# Design review: a minibinder against acyl carrier protein

Target, acyl carrier protein: MDRMDLKDEDQDTPVPDRAGLSLTVRTAVSDVLGTEVDDISETTDLGNDFGIDSLELMDVGARLENVLRVKIQISDLVEARTVGDAVDLLERRLAGAV

Starting binder, 67 residues: SRDMMEILGQIYEKIMPLLIENAEEPEARRLAPALTAAYGEYVDTGTERAAEAVKAVARESLKKLLN

Predicted complex (target, then binder):
């Protein structure tokens, strides 16, 4: 209450550009699956190339929600076939969150 | 760890309402208390084994909800 809003209030991270979003998504996938970030591209098919299941995908989604401060619906996550699909989803969410 | 507790909590909060909404199905009705119990055990103990139990029930729940 007293000295609160002077310091910790500002999470001053700007909205990432697409390259930053792509890195953020690939980092989350790497953290969950243990793959190297450099082995993940936007054309990577999460199911076919990595065998991601729905729980792992929710884990990725939760990490992205924490980092980006957005809400991600489960239905949107399961429809994202590639990393690029996930980045497209996030771009739409961040553009619409104004 | 702290990250795991937040992640499992978010997973729990997203799945539980779906199980409750689908409680007419016997499997969803059984899985809701199972997920609650597993998550409660993880909150109480913080162990890796308890975390894996939450994940296992969550994985089973998602198979029923998304298929």
């Amino acid at each position: 209450m007293d000295r609160m809003d002077l310091k910790d209030e500002d999470q001053d991270t700007p909205v990432p550009d697409r390259a930053g979003l792509s890195l953020t998504v690939r980092t989350a996938v790497s953290d969950v699956l243990g793959t190297e970030v450099d082995d993940i591209s936007e054309t990577t098919d999460l199911g076919n190339d990595f065998g991601i299941d729905s729980l792992e995908l929710m884990d990725v989604g939760a990490r992205l929600e924490n980092v980006l401060r957005v809400k991600i619906q489960i239905s949107d996550l399961v429809e994202a076939r590639t990393v690029g699909d996930a980045v497209d989803l996030l771009e739409r969410r961040l553009a619409g969150a104004v | 760890s702290r990250d795991m507790m937040e992640i499992l909590g978010q997973i729990y909060e997203k799945i539980m309402p779906l199980l409750i909404e689908n409680a007419e199905e016997p499997e969803a009705r059984r899985l809701a208390p199972a997920l609650t119990a597993a998550y409660g055990e993880y909150v109480d103990t913080g162990t890796e084994r308890a975390a894996e139990a939450v994940k296992a029930v969550a994985r089973e729940s998602l198979k029923k909800l998304l298929n």

The site is mostly helical. Target Leu55, Met58, Ala62, Ile74 and Val78 offer a nonpolar surface, accompanied by polar Asp53, Ser54, Asp59, Arg63, Glu65 and Asn66. The starting binder meets it with Ile7, Gln10, Ile11, Lys14 and Ile15 on helix 1, and Lys55, Arg59 and Leu62 on helix 3.

All structures and mutation effects here are computed, not measured. Each trial modifies the current lead, initially the starting design.

## Helix 1 and the target's central helix

In trial 1, the E6D/I7R/I11N/L18F variant, the binder's predicted hold on the target is weaker. Binder Ile7 originally rests against target Asp59, Ala62 and Arg63, and binder Ile11 against target Leu55 and Met58. The variant cannot be placed reliably, plausibly because polar side chains replace both isoleucines.

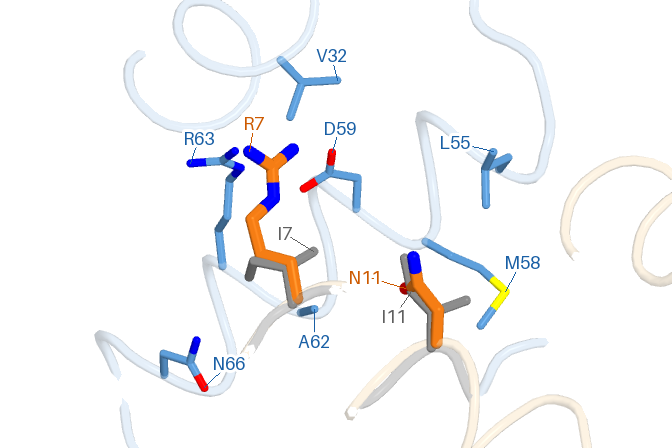
I7R and I11N overlaid on the earlier pose near target Leu55, Met58 and Ala62, with old side chains gray, new ones orange and target residues blue. Each close-up shows one of several predicted models, with close polar atoms joined by dashes; the text follows the consensus of the predictions, so the two can differ.

The takeaway for trial 2, Q10P/I11N/K14Y, is that predicted binding deteriorates sharply. In the lead, binder Gln10 hydrogen-bonds to target Glu65 and Asn66, while binder Lys14 pairs with target Glu65 and bonds to the Ile72 backbone. No dependable complex emerges. Tyrosine lacks the charge, proline can distort the helix and asparagine is poorly suited to nonpolar packing, so any could contribute.

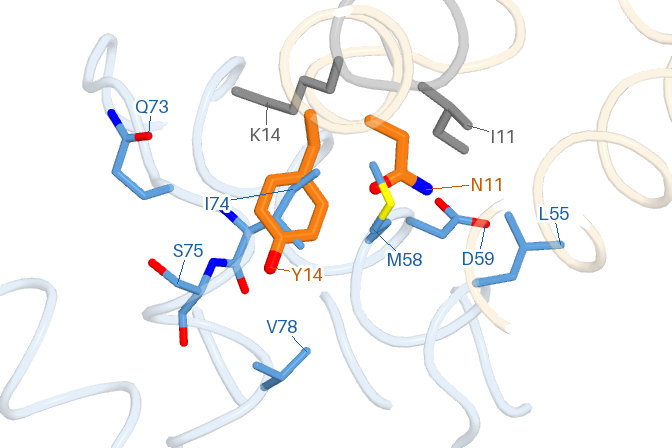
K14Y and I11N overlaid on the earlier pose near target Leu55, Met58 and Ile74.

Judged against the current lead, D3E/D44R in trial 3 confers greatly improved predicted binding. Binder Asp3 has no steady partner, whereas Glu3, one methylene longer, forms a salt bridge with target Arg63. The binder also gains a hydrogen bond from Gln10 to the target's Ala62 backbone, and its Leu18 and Leu66 settle against target Ile74 and Val78, respectively. Binder position 44 stays out of contact, making Glu3 the likelier cause, though it is not tested alone. Both mutations carry forward.

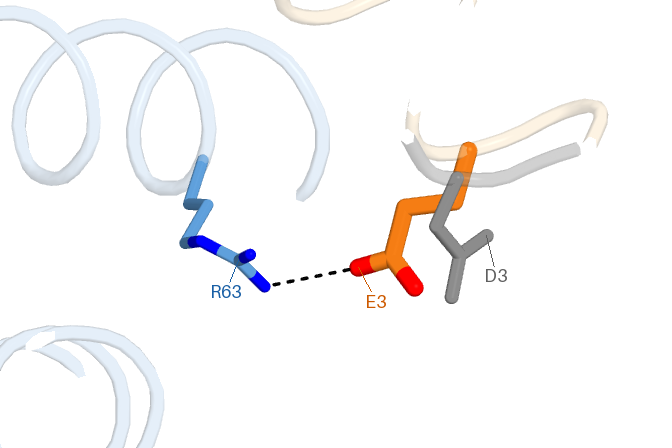
D3E beside target Arg63.

## Helices 1 and 3 across the nonpolar patch

Trial 4 makes E6T/I7Y/L66Y, and the predicted consequence for complex formation is a large loss. Binder Glu6 only grazes target Asn66, but binder Ile7 lies against the central helix and Leu66 against target Val78. The variant's placement is uncertain; bulky rings at both packing positions may be too much to accommodate.

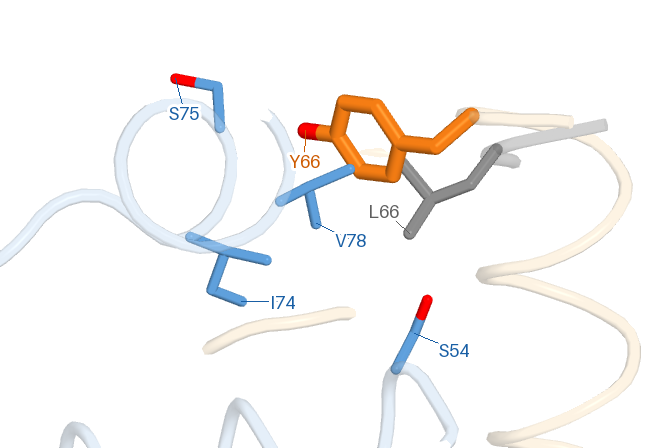
L66Y near target Ser54, Ile74 and Val78.

Following Q10M/K14R/A58S/L62V in trial 5, the binder is expected to bind far more weakly. No trustworthy pose remains to explain why. Methionine cannot reproduce binder Gln10's hydrogen bonds, and valine may fall short of target Ser54, Leu55 and Met58, which binder Leu62 covers.

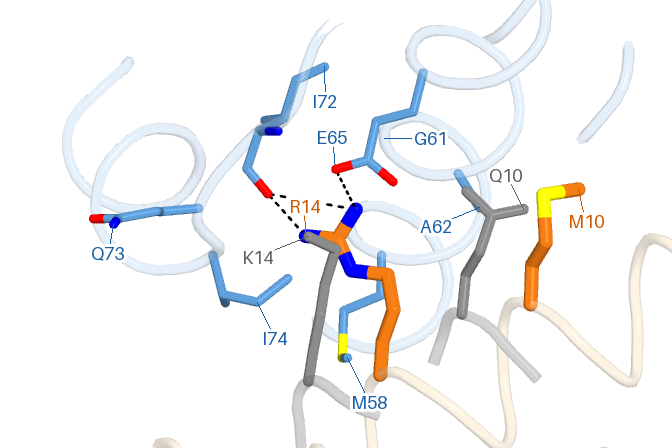
K14R and Q10M near target Met58, Ala62, Glu65 and Ile72.

## Around target Glu65 and Asn66

For trial 6, M4Q/E6R/P17G/E25R, the computed effect is favorable for binding. Binder Arg6 lies against target Asn66, which glutamate only brushed, although binder Leu66 loses target Val78. Binder positions 4, 17 and 25 make no steady contact before or after. Exchanging glutamates for arginines may suit this acidic target, and removing proline may relax helix 1, but the contributions cannot be separated. This variant becomes the current lead.

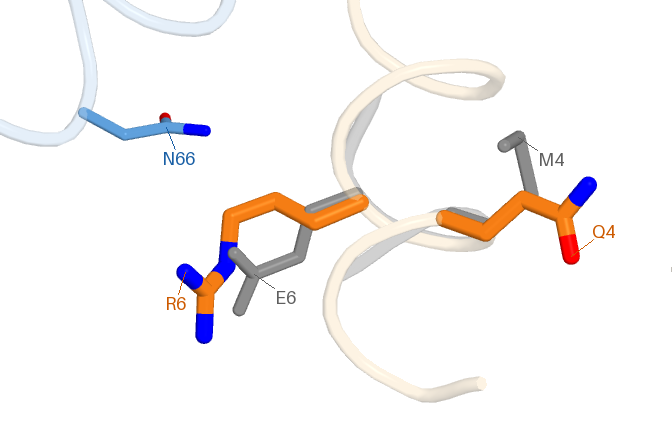
E6R and M4Q with target Asn66.

In trial 7, the R6M/K14E/K55R/L66I variant, the modelled hold on the target is much weaker. Binder Glu14 still touches target Met58 but pairs with Lys71, giving up the lysine's contacts with target Glu65, Ile72 and Ile74. Binder Met6 scarcely reaches target Asn66, while binder Arg55 keeps target Leu55 and position 66 shifts from target Ile74 to Val78. Charge reversal beside Glu65 is the most evident suspect.

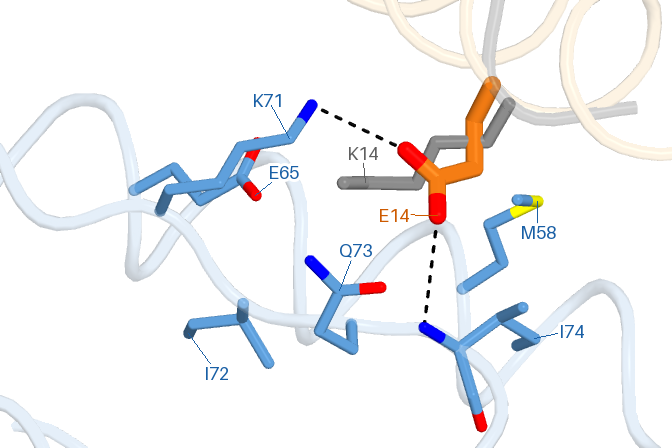
K14E among target Met58, Glu65, Lys71 and Ile72.

The verdict on trial 8, Q10N/K14R/K55G/L66V, is that predicted binding falls steeply. The variant finds no reliable position. Asparagine shortens binder Gln10's reach, and glycine removes the side chain that binder Lys55 lays on target Leu55. Arginine keeps binder Lys14's charge but may not match its geometry.

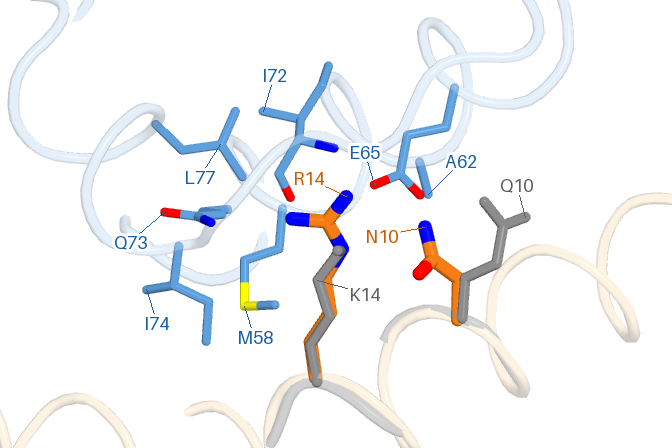
K14R and Q10N overlaid on the earlier pose near target Ala62, Glu65 and Ile72.

## From target Leu55 to Arg63

Compared with the current lead, I15V/K55M/L62R/L66Y in trial 9 confers greatly diminished predicted binding. The binder docks differently: its Arg62 touches target Leu55 and pairs with Asp59, while its Met55 moves to target Met58 and Ile74. Binder Val15 only skims target Leu55, and binder Tyr66 has no steady partner. A charge replacing binder Leu62 may drive the rearrangement, and the new salt bridge does not compensate.

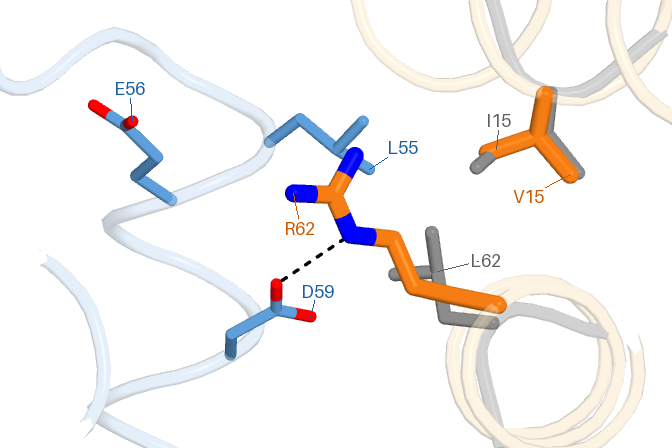
L62R and I15V near target Leu55, Glu56 and Asp59, with the old binder overlaid on the new pose.

Trial 10 introduces E3Q/R6H/I7E/I15W, with a large predicted loss in complex formation. No credible pose results. Glutamine removes the charge that binder Glu3 offers target Arg63, and binder Glu7 would put an acid near target Asp59. Tryptophan may also crowd target Met58, where binder Ile15 fits.

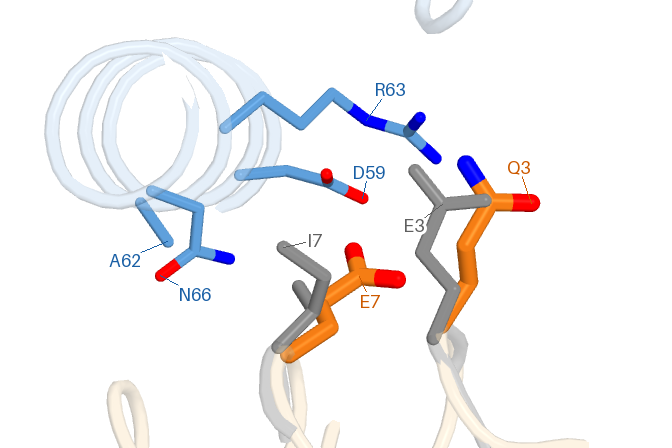
I7E and E3Q overlaid on the earlier pose near target Asp59, Ala62 and Arg63.

After R6Y/I11R/A58S/R59F in trial 11, the binder is predicted to bind much more weakly. Its placement is unresolved, but the lead suggests reasons. Binder Arg11 would bring a charge against target Leu55 and Met58, and phenylalanine cannot keep binder Arg59's salt bridge with target Asp53.

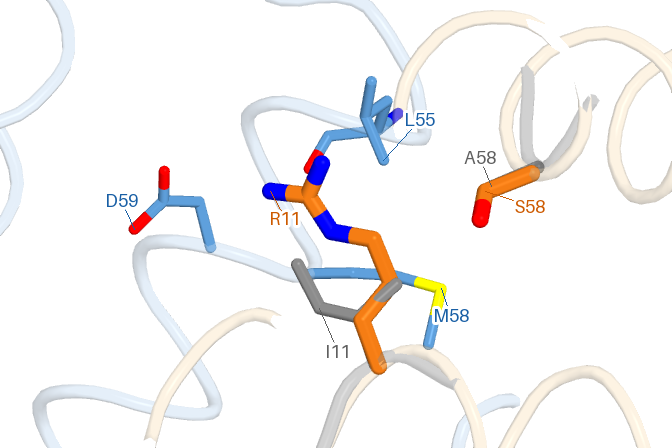
I11R and A58S overlaid on the earlier pose near target Leu55, Met58 and Asp59.

For trial 12, Q4M/A58M/K64F, the predicted effect on binding is favorable. Binder Ala58 hardly reaches target Leu55, whereas the longer methionine packs against it, a plausible source of the gain. The restored binder Met4 grazes target Asp59 and Arg63, and binder position 64 remains out of contact. Binder Leu66 regains target Val78, while binder Ile15 loses target Met58. All three mutations carry forward, their individual effects unresolved.

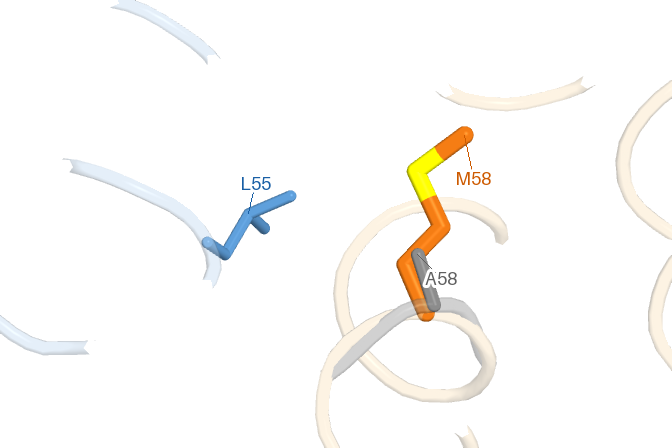
A58M beside target Leu55.

In trial 13, the R6Q/I7V/I11A/K14E variant, the computed hold on the target is far weaker. There is no well-defined complex. Shrinking binder Ile7 and Ile11 probably thins the central packing, while binder Glu14 would again bring a like charge toward target Glu65.

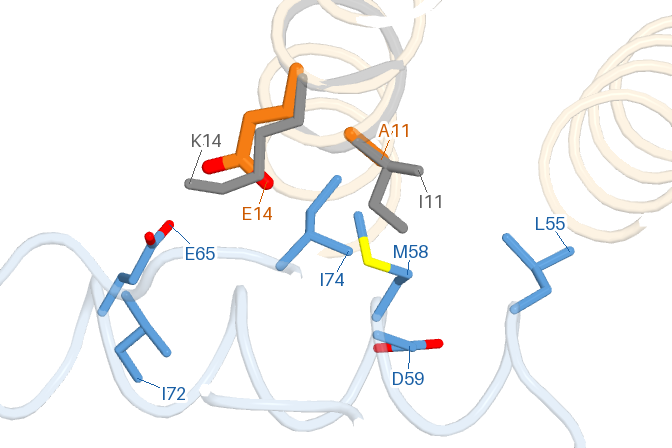
K14E and I11A overlaid on the earlier pose near target Leu55, Met58 and Glu65.

The upshot of trial 14, I11T/L62K, is that predicted binding deteriorates severely. In the lead, binder Ile11 and Leu62 converge from separate helices on target Leu55 and Met58. The variant has no convincing pose, which suggests that this patch tolerates added polarity poorly, although either mutation could dominate.

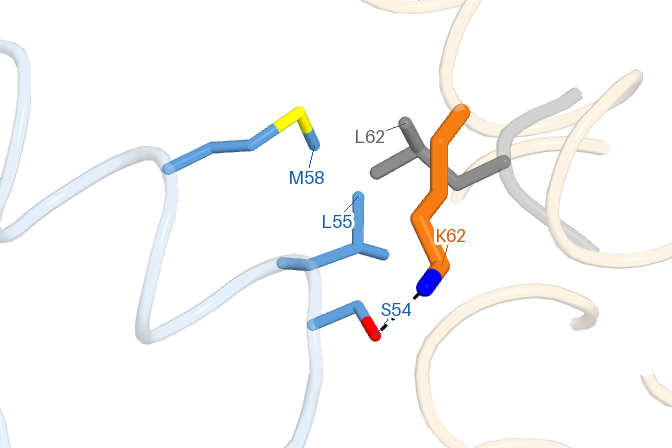
L62K near target Ser54, Leu55 and Met58.

## Helix 1 opposite target Ala62

Set against the current lead, R6Y/I7Y in trial 15 confers diminished predicted binding. Binder Tyr6 loses the arginine's hydrogen bond and packing with target Asn66. Binder Tyr7 keeps target Ala62 and Arg63 but not Asp59. Although binder Ile15 recovers target Met58, binder Gln10 loses its backbone hydrogen bond, and Lys14 and Leu18 leave target Ile74, suggesting a less snugly seated helix.

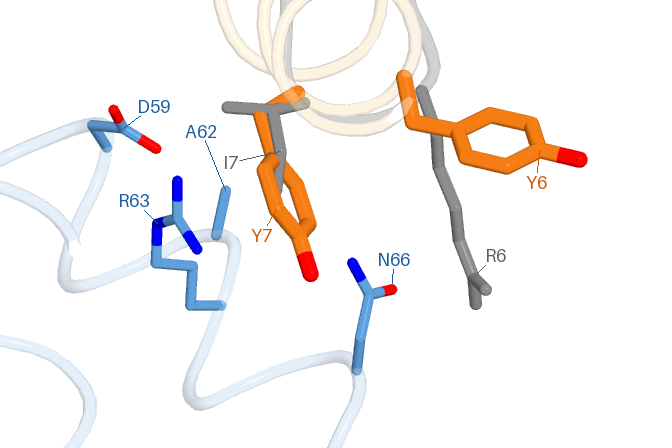
I7Y and R6Y near target Asp59, Ala62, Arg63 and Asn66.

Following I7L/Q10K/K14N/M58L in trial 16, the binder is expected to bind far more weakly. It cannot be positioned with confidence. Both leucines preserve nonpolar character, so disruption of the bonds that binder Gln10 and Lys14 make around target Glu65 seems the likelier cause, though shape may matter too.

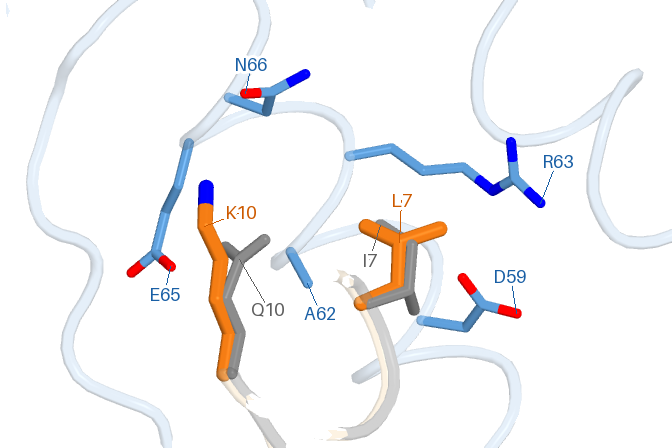
I7L and Q10K near target Ala62, Glu65 and Asn66.

## The whole interface

The best design comes from trial 12 and carries D3E/E6R/P17G/E25R/D44R/A58M/K64F relative to the start. Its predicted binding is far better, and its interface is modelled with confidence.

Final sequence: SREMMRILGQIYEKIMGLLIENAERPEARRLAPALTAAYGEYVRTGTERAAEAVKAVMRESLKFLLN

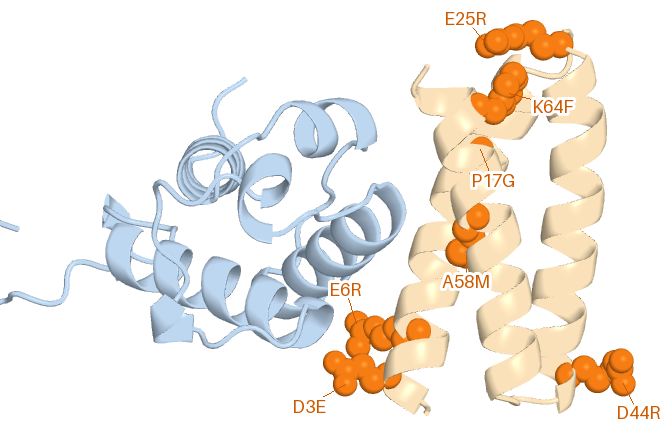
The final complex, with the target pale blue, the binder pale orange and side chains that differ from the start as orange spheres.

The predictions favor a nonpolar center: binder Ile11 and Leu62 over target Leu55 and Met58, binder Ile7 against target Ala62, and a methionine at binder position 58 reaching target Leu55. Binder Leu18 and Leu66 extend the packing to target Ile74 and Val78.

Around it, they favor long, complementary polar side chains. Binder Glu3 pairs with target Arg63, Arg6 with target Asn66, Gln10 with target Glu65 and Asn66, Lys14 with target Glu65 and the Ile72 backbone, and Arg59 with target Asp53. Binder Lys55 adds packing on target Leu55.

They disfavor variants with charged, polar or smaller residues at binder positions 7, 11 and 62, tyrosine at 7 or 66, or replacements for Gln10 and Lys14. Because every trial combines mutations, these preferences are inferred from groups of changes.